Designing a minibinder against MsrA

The target is peptide methionine sulfoxide reductase MsrA.

Target sequence: MKKCTLALGCFWKPEENFKGKHGIIATEVGYAGGDTDKVTYEEVCTGNTGHAEVVRLTYDENQISFKKILDLFFKMHDPTQKDMQLPDIGSQYRSEIFYESDDQKKEAAETLAKFDKIFNGKIQTNISKIKNYCRAEEYHQKYIEKSKL

Starting binder sequence: NLPEELLKDAKEVLEEMNDEKIEKFYFAAEKVFDEYVEEDDEDYIKLNMLMWQIVNFKISRKAGKKISEEVKKLVIDYLKEIIELLKKIIAEQ

The predicted pose of the binder on its target:
Amino acid sequence: MKKCTLALGCFWKPEENFKGKHGIIATEVGYAGGDTDKVTYEEVCTGNTGHAEVVRLTYDENQISFKKILDLFFKMHDPTQKDMQLPDIGSQYRSEIFYESDDQKKEAAETLAKFDKIFNGKIQTNISKIKNYCRAEEYHQKYIEKSKL
Amino acid sequence: NLPEELLKDAKEVLEEMNDEKIEKFYFAAEKVFDEYVEEDDEDYIKLNMLMWQIVNFKISRKAGKKISEEVKKLVIDYLKEIIELLKKIIAEQ
Repeated sequence: MKKCTLALGCFWKPEENFKGKHGIIATEVGYAGGDTDKVTYEEVCTGNTGHAEVVRLTYDENQISFKKILDLFFKMHDPTQKDMQLPDIGSQYRSEIFYESDDQKKEAAETLAKFDKIFNGKIQTNISKIKNYCRAEEYHQKYIEKSKL
Repeated sequence: NLPEELLKDAKEVLEEMNDEKIEKFYFAAEKVFDEYVEEDDEDYIKLNMLMWQIVNFKISRKAGKKISEEVKKLVIDYLKEIIELLKKIIAEQ
């Protein structure tokens, strides 16, 4: 089992989209890339903590590859938007891939380059080492499933 | 077929942007995503990306978030691009 952490805008729908995919064992929504590993939704929304909203995936690498997860990632948002994922504006809604290993870093760079050709060199996605992950409040977890949106 | 169903629903949202038509488009968009997410063709990749902008818009509306007139204009532009991609995809079937 491996983990990866992905920022692609408001984390509600991305969690729903990844949940139930073959090889995805668990999903969790949270915050990452900021100045602390203990932060609230309200604090993140100030835009002053440096965090992005993220989905953390636990996956079976024998059933789904990290490259396949990133293939889905680039098809589930507009990666050409900077510091937003419309209609949500703010750096917490940015596109970012948080790698946990050198293999993930390499695969992220390769996959980003593949999609950047399709998006005419306009991809804004950051590739960063995972930093200061904080699980989001319980009411955010599996929000679409719970609310029947 | 699913691209033709989605095309019809996209045109209806473009004509009159209301919650009922957006919900119908959202439902059609999920079906197309499930069917075509494995396609590596550039047009399908762009289609999937654009559809999720409309899905995000729907979710924000249902959550009661305020959405500016500027964002609504962008949604209209996304719908127009979706319609053109769908016409191309359908013509190639």

All structures here are predicted, and every effect on binding is a computed judgment of the modelled interface rather than a measurement.

A quick check on N56D: is it a predicted gain, loss or wash? A loss. In the binder's third helix, N56 lightly touches the target's Q85, L86 and P87, and aspartate does the same while also grazing the target's K13. With so little change in contacts, the cause may be chemical: aspartate gives up the amide's ability to donate a hydrogen bond and puts a negative charge beside a target loop that already carries D88. The starting design remains the baseline.

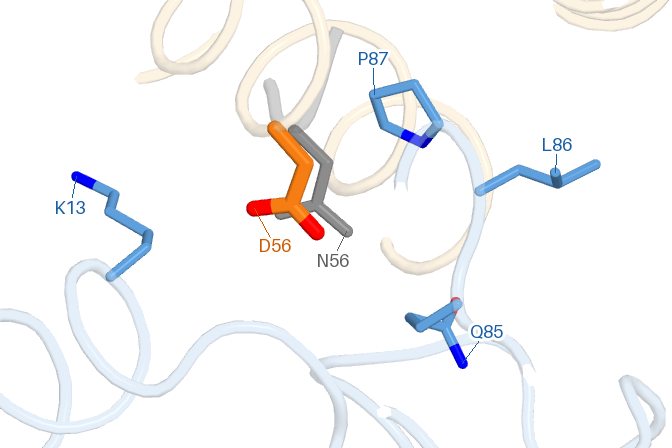
N56D beside the target's K13, Q85, L86 and P87, with the old side chain in gray, the new one in orange and target residues in blue. Here and below, any dashes link polar atoms that lie close in one sampled model; the text follows the consensus of the predictions, so the two can differ.

Is the Y26L variant expected to bind less well than the baseline? Yes, less well. From the binder's second helix, Y26 lies against the target's K13 and hydrogen-bonds to it. Leucine is shorter, has no hydroxyl and keeps no consistent contact with the target, which probably accounts for the drop. Y26 stays.

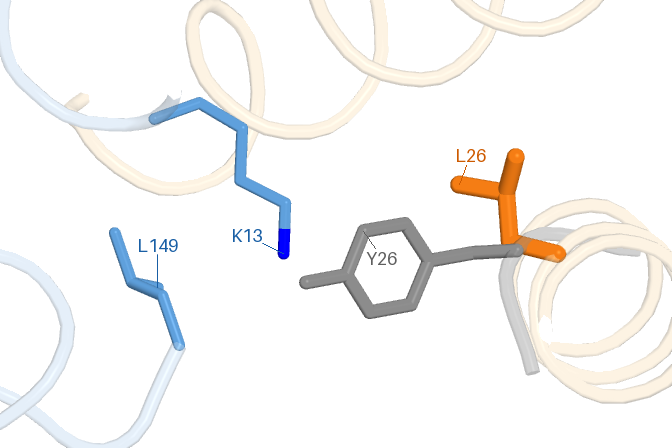
Y26L with the target's K13 and L149.

In which direction is N48E predicted to shift affinity? Downward, and by a lot. N48, in the third helix, only brushes the target's K75, whereas glutamate rests against it and forms a salt bridge. Elsewhere, however, the binder loses the salt bridge from E30 to the target's K13, the packing of F33 on the target's M76 and the backbone hydrogen bond from V37 to K75. The new charge pair seems to come at the expense of the surrounding fit, and it is dropped.

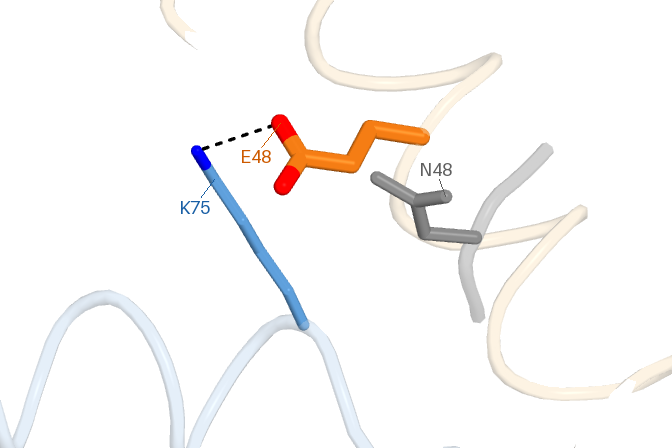
N48E with the target's K75.

Where does the F57Y variant stand relative to the baseline in predicted binding? Ahead of it. Both rings at this third-helix position make only glancing contact with the target's P87, so the local contacts do not explain the gain. The benefit may be indirect, since a hydrogen bond appears between the binder's Y78 and the target's D78. F57Y joins the baseline.

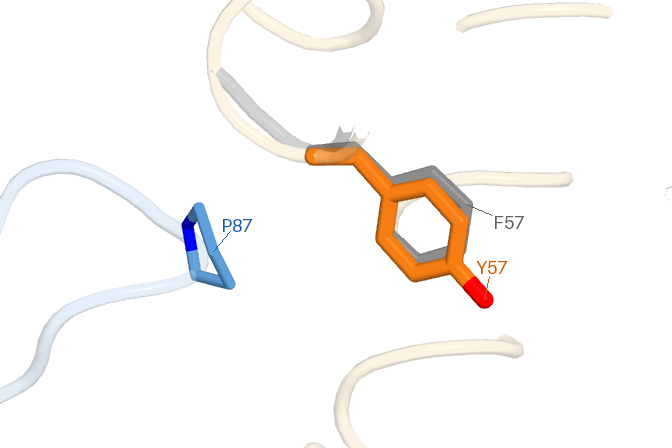
F57Y with the target's P87.

Is the M49G+I59V variant worth pursuing? Yes, it is predicted to bind better. Both positions lie in the third helix. M49 packs against the target's D78 and F119, while glycine just skims the target's H77 and D78. I59 has faint contacts with the target's W12, K13, I144 and L149, and the smaller valine settles onto W12 and I144. The binder's N48 also gains packing on the target's K75, as does its W52 on the target's H77. Less bulk may let the helix seat more closely, though neither substitution can be credited alone. Both are carried forward.

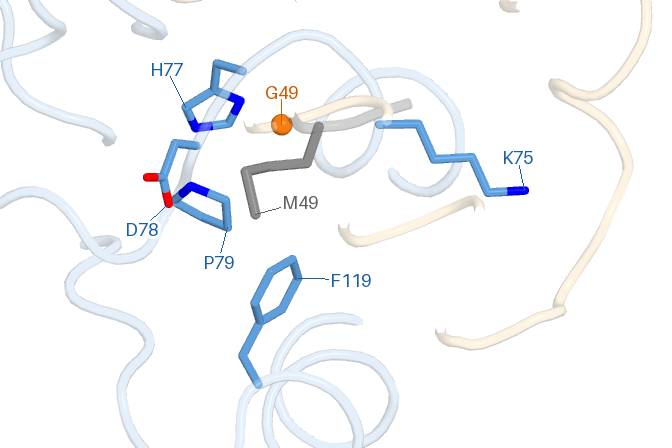
M49G with the target's K75, H77, D78, P79 and F119.

Does D40T+E42D come out as a computed gain, loss or wash? A wash. In the loop before the third helix, the binder's D40 forms salt bridges with the target's K75 and K114 but sits near the like-charged D71. Threonine gives up all three interactions. Just inside the helix, aspartate at 42 lies against the target's I118 as glutamate does. The binder's E38 now approaches D71, and its E39 loses a backbone hydrogen bond to K75. Attraction and repulsion around D40 may roughly cancel, and the baseline is unchanged.

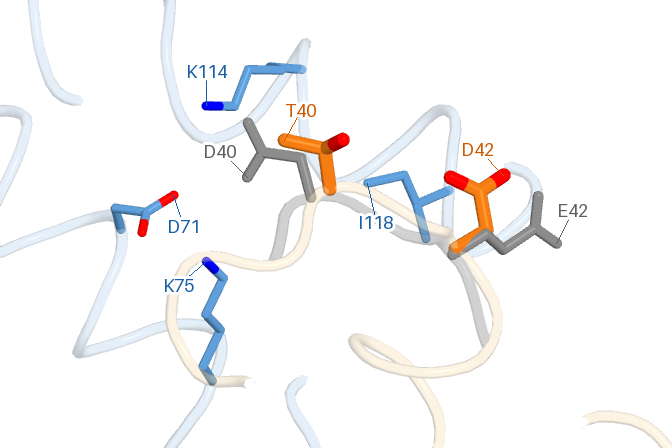
D40T+E42D with the target's D71, K75, K114 and I118.

Does the Y57K variant bind less well than the baseline in the prediction? Yes, far less well. Where tyrosine only grazes the target's P87, lysine packs against it and forms a salt bridge with the target's D88, but the binder shifts on the target. Its D34 gains a salt bridge to the target's K13, and its V37 gains packing on the target's K75 and M76. Meanwhile Y26 loses its hold on K13, and V37 loses its backbone hydrogen bond to K75. The ring may help maintain the binder's shape or placement in a way that a charged chain cannot. Y57 is kept.

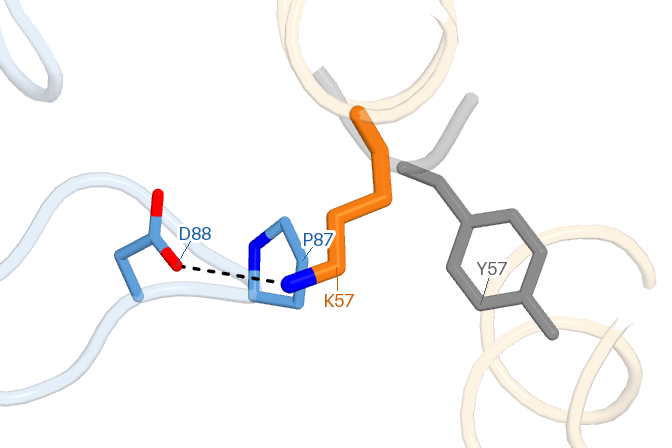
Y57K with the target's P87 and D88.

Which way is affinity expected to move with E42Y+N48Q? Downward. Tyrosine at 42 extends the contact with the target's I118 to its F119, but glutamine at 48 loosens the packing that asparagine now has on the target's K75. Although the binder's A63 gains contact with the target's Y143, its F33, I67 and V71 lose their packing on the target's M76, P87 and I89, respectively. Its E38 also nears the target's acidic D71. These scattered changes may outweigh the added aromatic contact, but the blame cannot be assigned to either substitution. Neither is kept.

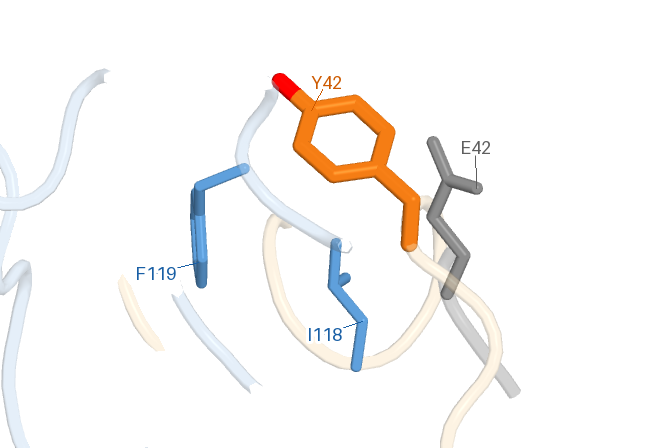
E42Y with the target's I118 and F119.

How does the E42W variant compare with the baseline in modelled binding? It is about level. Tryptophan covers the target's I118 and F119, where glutamate reaches only I118. Against that, the binder's I45 loses packing on the target's F115, its N48 and E39 lose their contacts with the target's K75, and its E38 approaches the target's D71. The big ring appears to trade one set of contacts for another, so E42 stays.

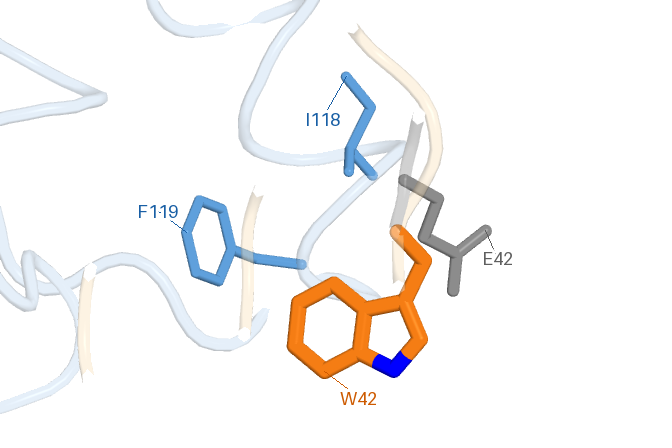
E42W with the target's I118 and F119.

Is the E42M variant worth pursuing? Not for binding, which is predicted to be about the same. Methionine lies against the target's I118 just as glutamate does. Making the side chain hydrophobic brings no evident benefit, which suggests that this contact depends little on its chemistry. The baseline stands.

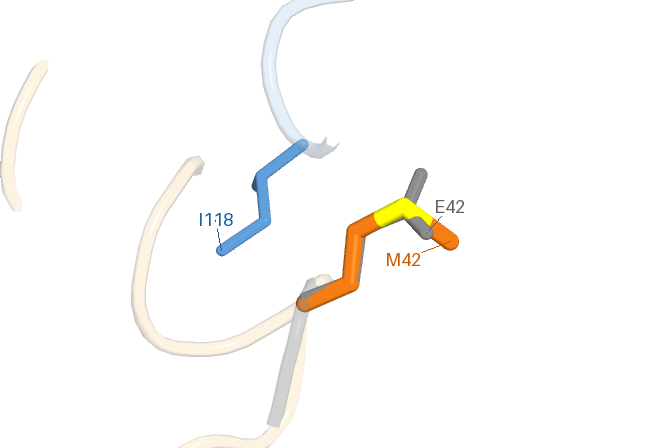
E42M with the target's I118.

Is Y57E a gain, a loss or a wash in the model? A large loss. Glutamate touches the target's P87 as lightly as tyrosine does, but along the same helix the binder's V59 and K62 lose their packing on the target's I144 and L149. Repulsion from the target's D88 cannot be the whole story at this position, because lysine also fares badly. Losing the aromatic ring for a charged chain is the likelier shared cause, and Y57 remains.

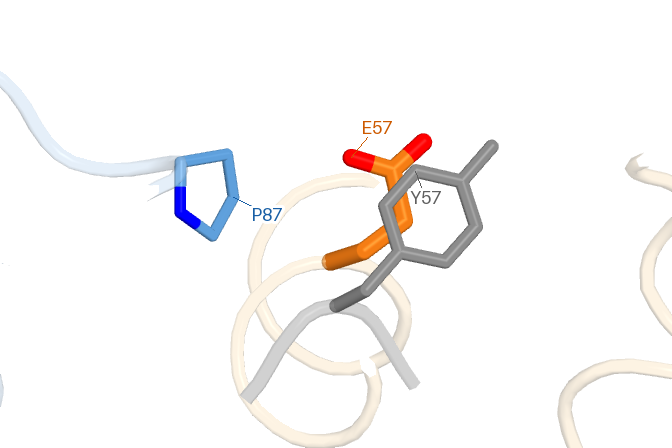
Y57E with the target's P87.

Is the N48F variant predicted to bind less well than the baseline? No, it is predicted to bind better. Like asparagine, phenylalanine packs against the target's K75, and the binder's V37 now does so too. The gain comes even though the binder's E39 loses its backbone hydrogen bond to K75 and its I67 leaves the target's P87. A broad, nonpolar ring plausibly suits the lysine's long hydrocarbon stem better than a small amide or a charged group does. N48F enters the baseline.

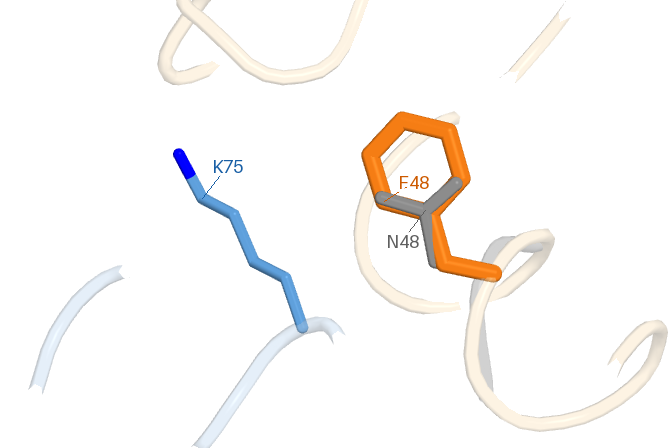
N48F with the target's K75.

In which direction should K58Q+S60A shift the computed affinity? Neither; it is essentially unchanged. Both sit in the third helix, where neither lysine nor glutamine at 58 makes a lasting target contact. S60 brushes the target's P87 and D88, and alanine brushes only P87. There seems to be little at stake at these peripheral positions, and the pair is not adopted.

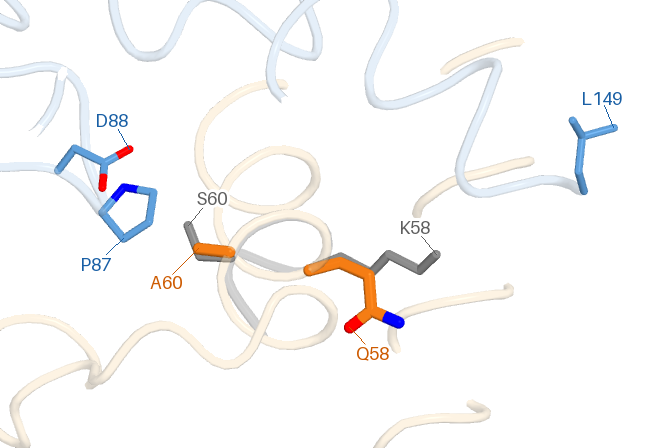
K58Q+S60A with the target's P87, D88 and L149.

Where does the V37Y variant land against the baseline in predicted binding? Roughly level with it. In the loop after the binder's second helix, V37 packs against the target's K75 and hydrogen-bonds to it through the backbone. Tyrosine keeps that bond but packs against the target's K21 and L72 instead. The binder's E39 regains its backbone hydrogen bond to K75, while its E38 loses a salt bridge to the target's K68. The exchanges apparently balance, and V37 is retained.

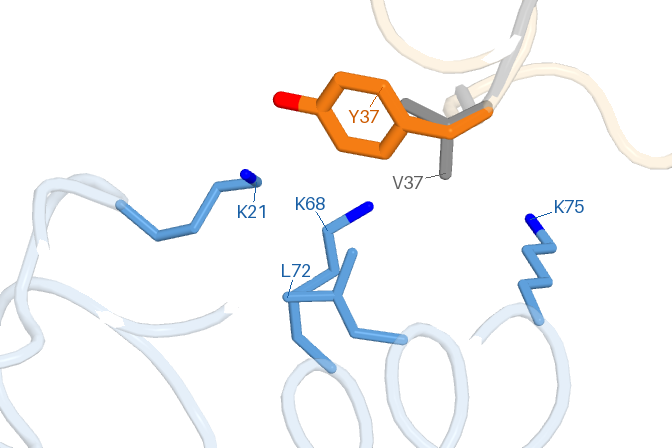
V37Y with the target's K21, K68, L72 and K75.

Is the E42L+K46D variant worth pursuing? No, its predicted binding is much worse. E42 and K46, a turn apart in the third helix, both rest on the target's I118, and their replacements hardly reach it. The binder's N56 also loses a hydrogen bond, present in the baseline, to the backbone of the target's L86. The tolerance of position 42 in other variants casts suspicion on K46D, which shortens the side chain and reverses its charge, but no variant tests it alone. Both are left out.

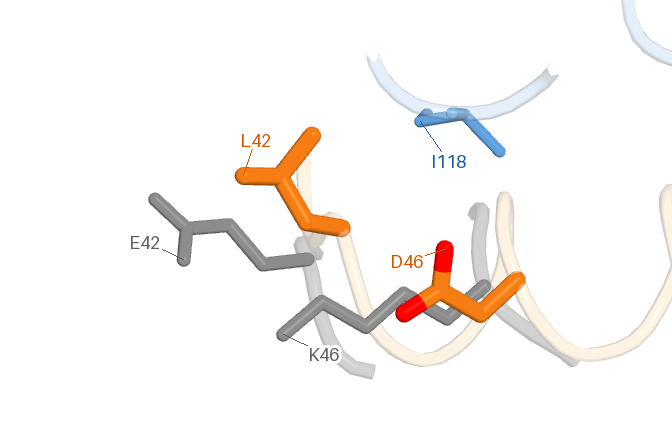
E42L+K46D with the target's I118, the old binder overlaid on the new pose.

Which design comes out best overall? The one carrying N48F+M49G+F57Y+I59V. It is predicted to bind far better than the starting design, and its interface is modelled with confidence.

Final binder sequence: NLPEELLKDAKEVLEEMNDEKIEKFYFAAEKVFDEYVEEDDEDYIKLFGLMWQIVNYKVSRKAGKKISEEVKKLVIDYLKEIIELLKKIIAEQ

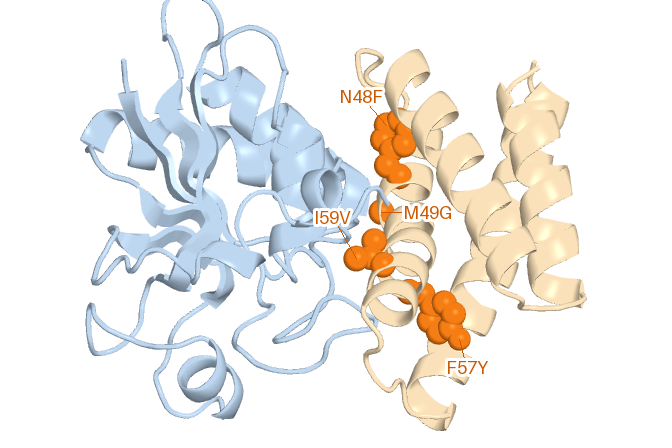
The whole final complex, with the target in pale blue, the binder in pale orange and side chains that differ from the start as orange spheres.

So what does this target want from a binder? The predictions favor nonpolar cover for the target's K75 and its neighbors. The binder's F33, V37, I45 and F48 surround that lysine, I45 also reaches the target's F115, I118 and F119, and W52 lies against the target's N17, M76 and H77. At the target's K13, the favored arrangement is a tyrosine at binder position 26, backed by a salt bridge from E30. Along the target's loop from Q81 to L86, the final model uses neutral hydrogen-bonding side chains: the binder's Q53, N56 and Y78. Of these interface positions, only 26, 37, 48 and 56 are probed directly.

The predictions also favor tyrosine at binder position 57 and, as a pair, glycine at 49 with valine at 59, the valine meeting the target's W12 and I144. Position 42 accepts varied side chains, and 37 accepts tyrosine, without a predicted gain. The changes to avoid are an acid at 48 or 56, either charge at 57, leucine at 26, and the pairs E42Y+N48Q and E42L+K46D. A new salt bridge is a poor predicted bargain here when it unsettles the contacts already made at the target's K13 and K75.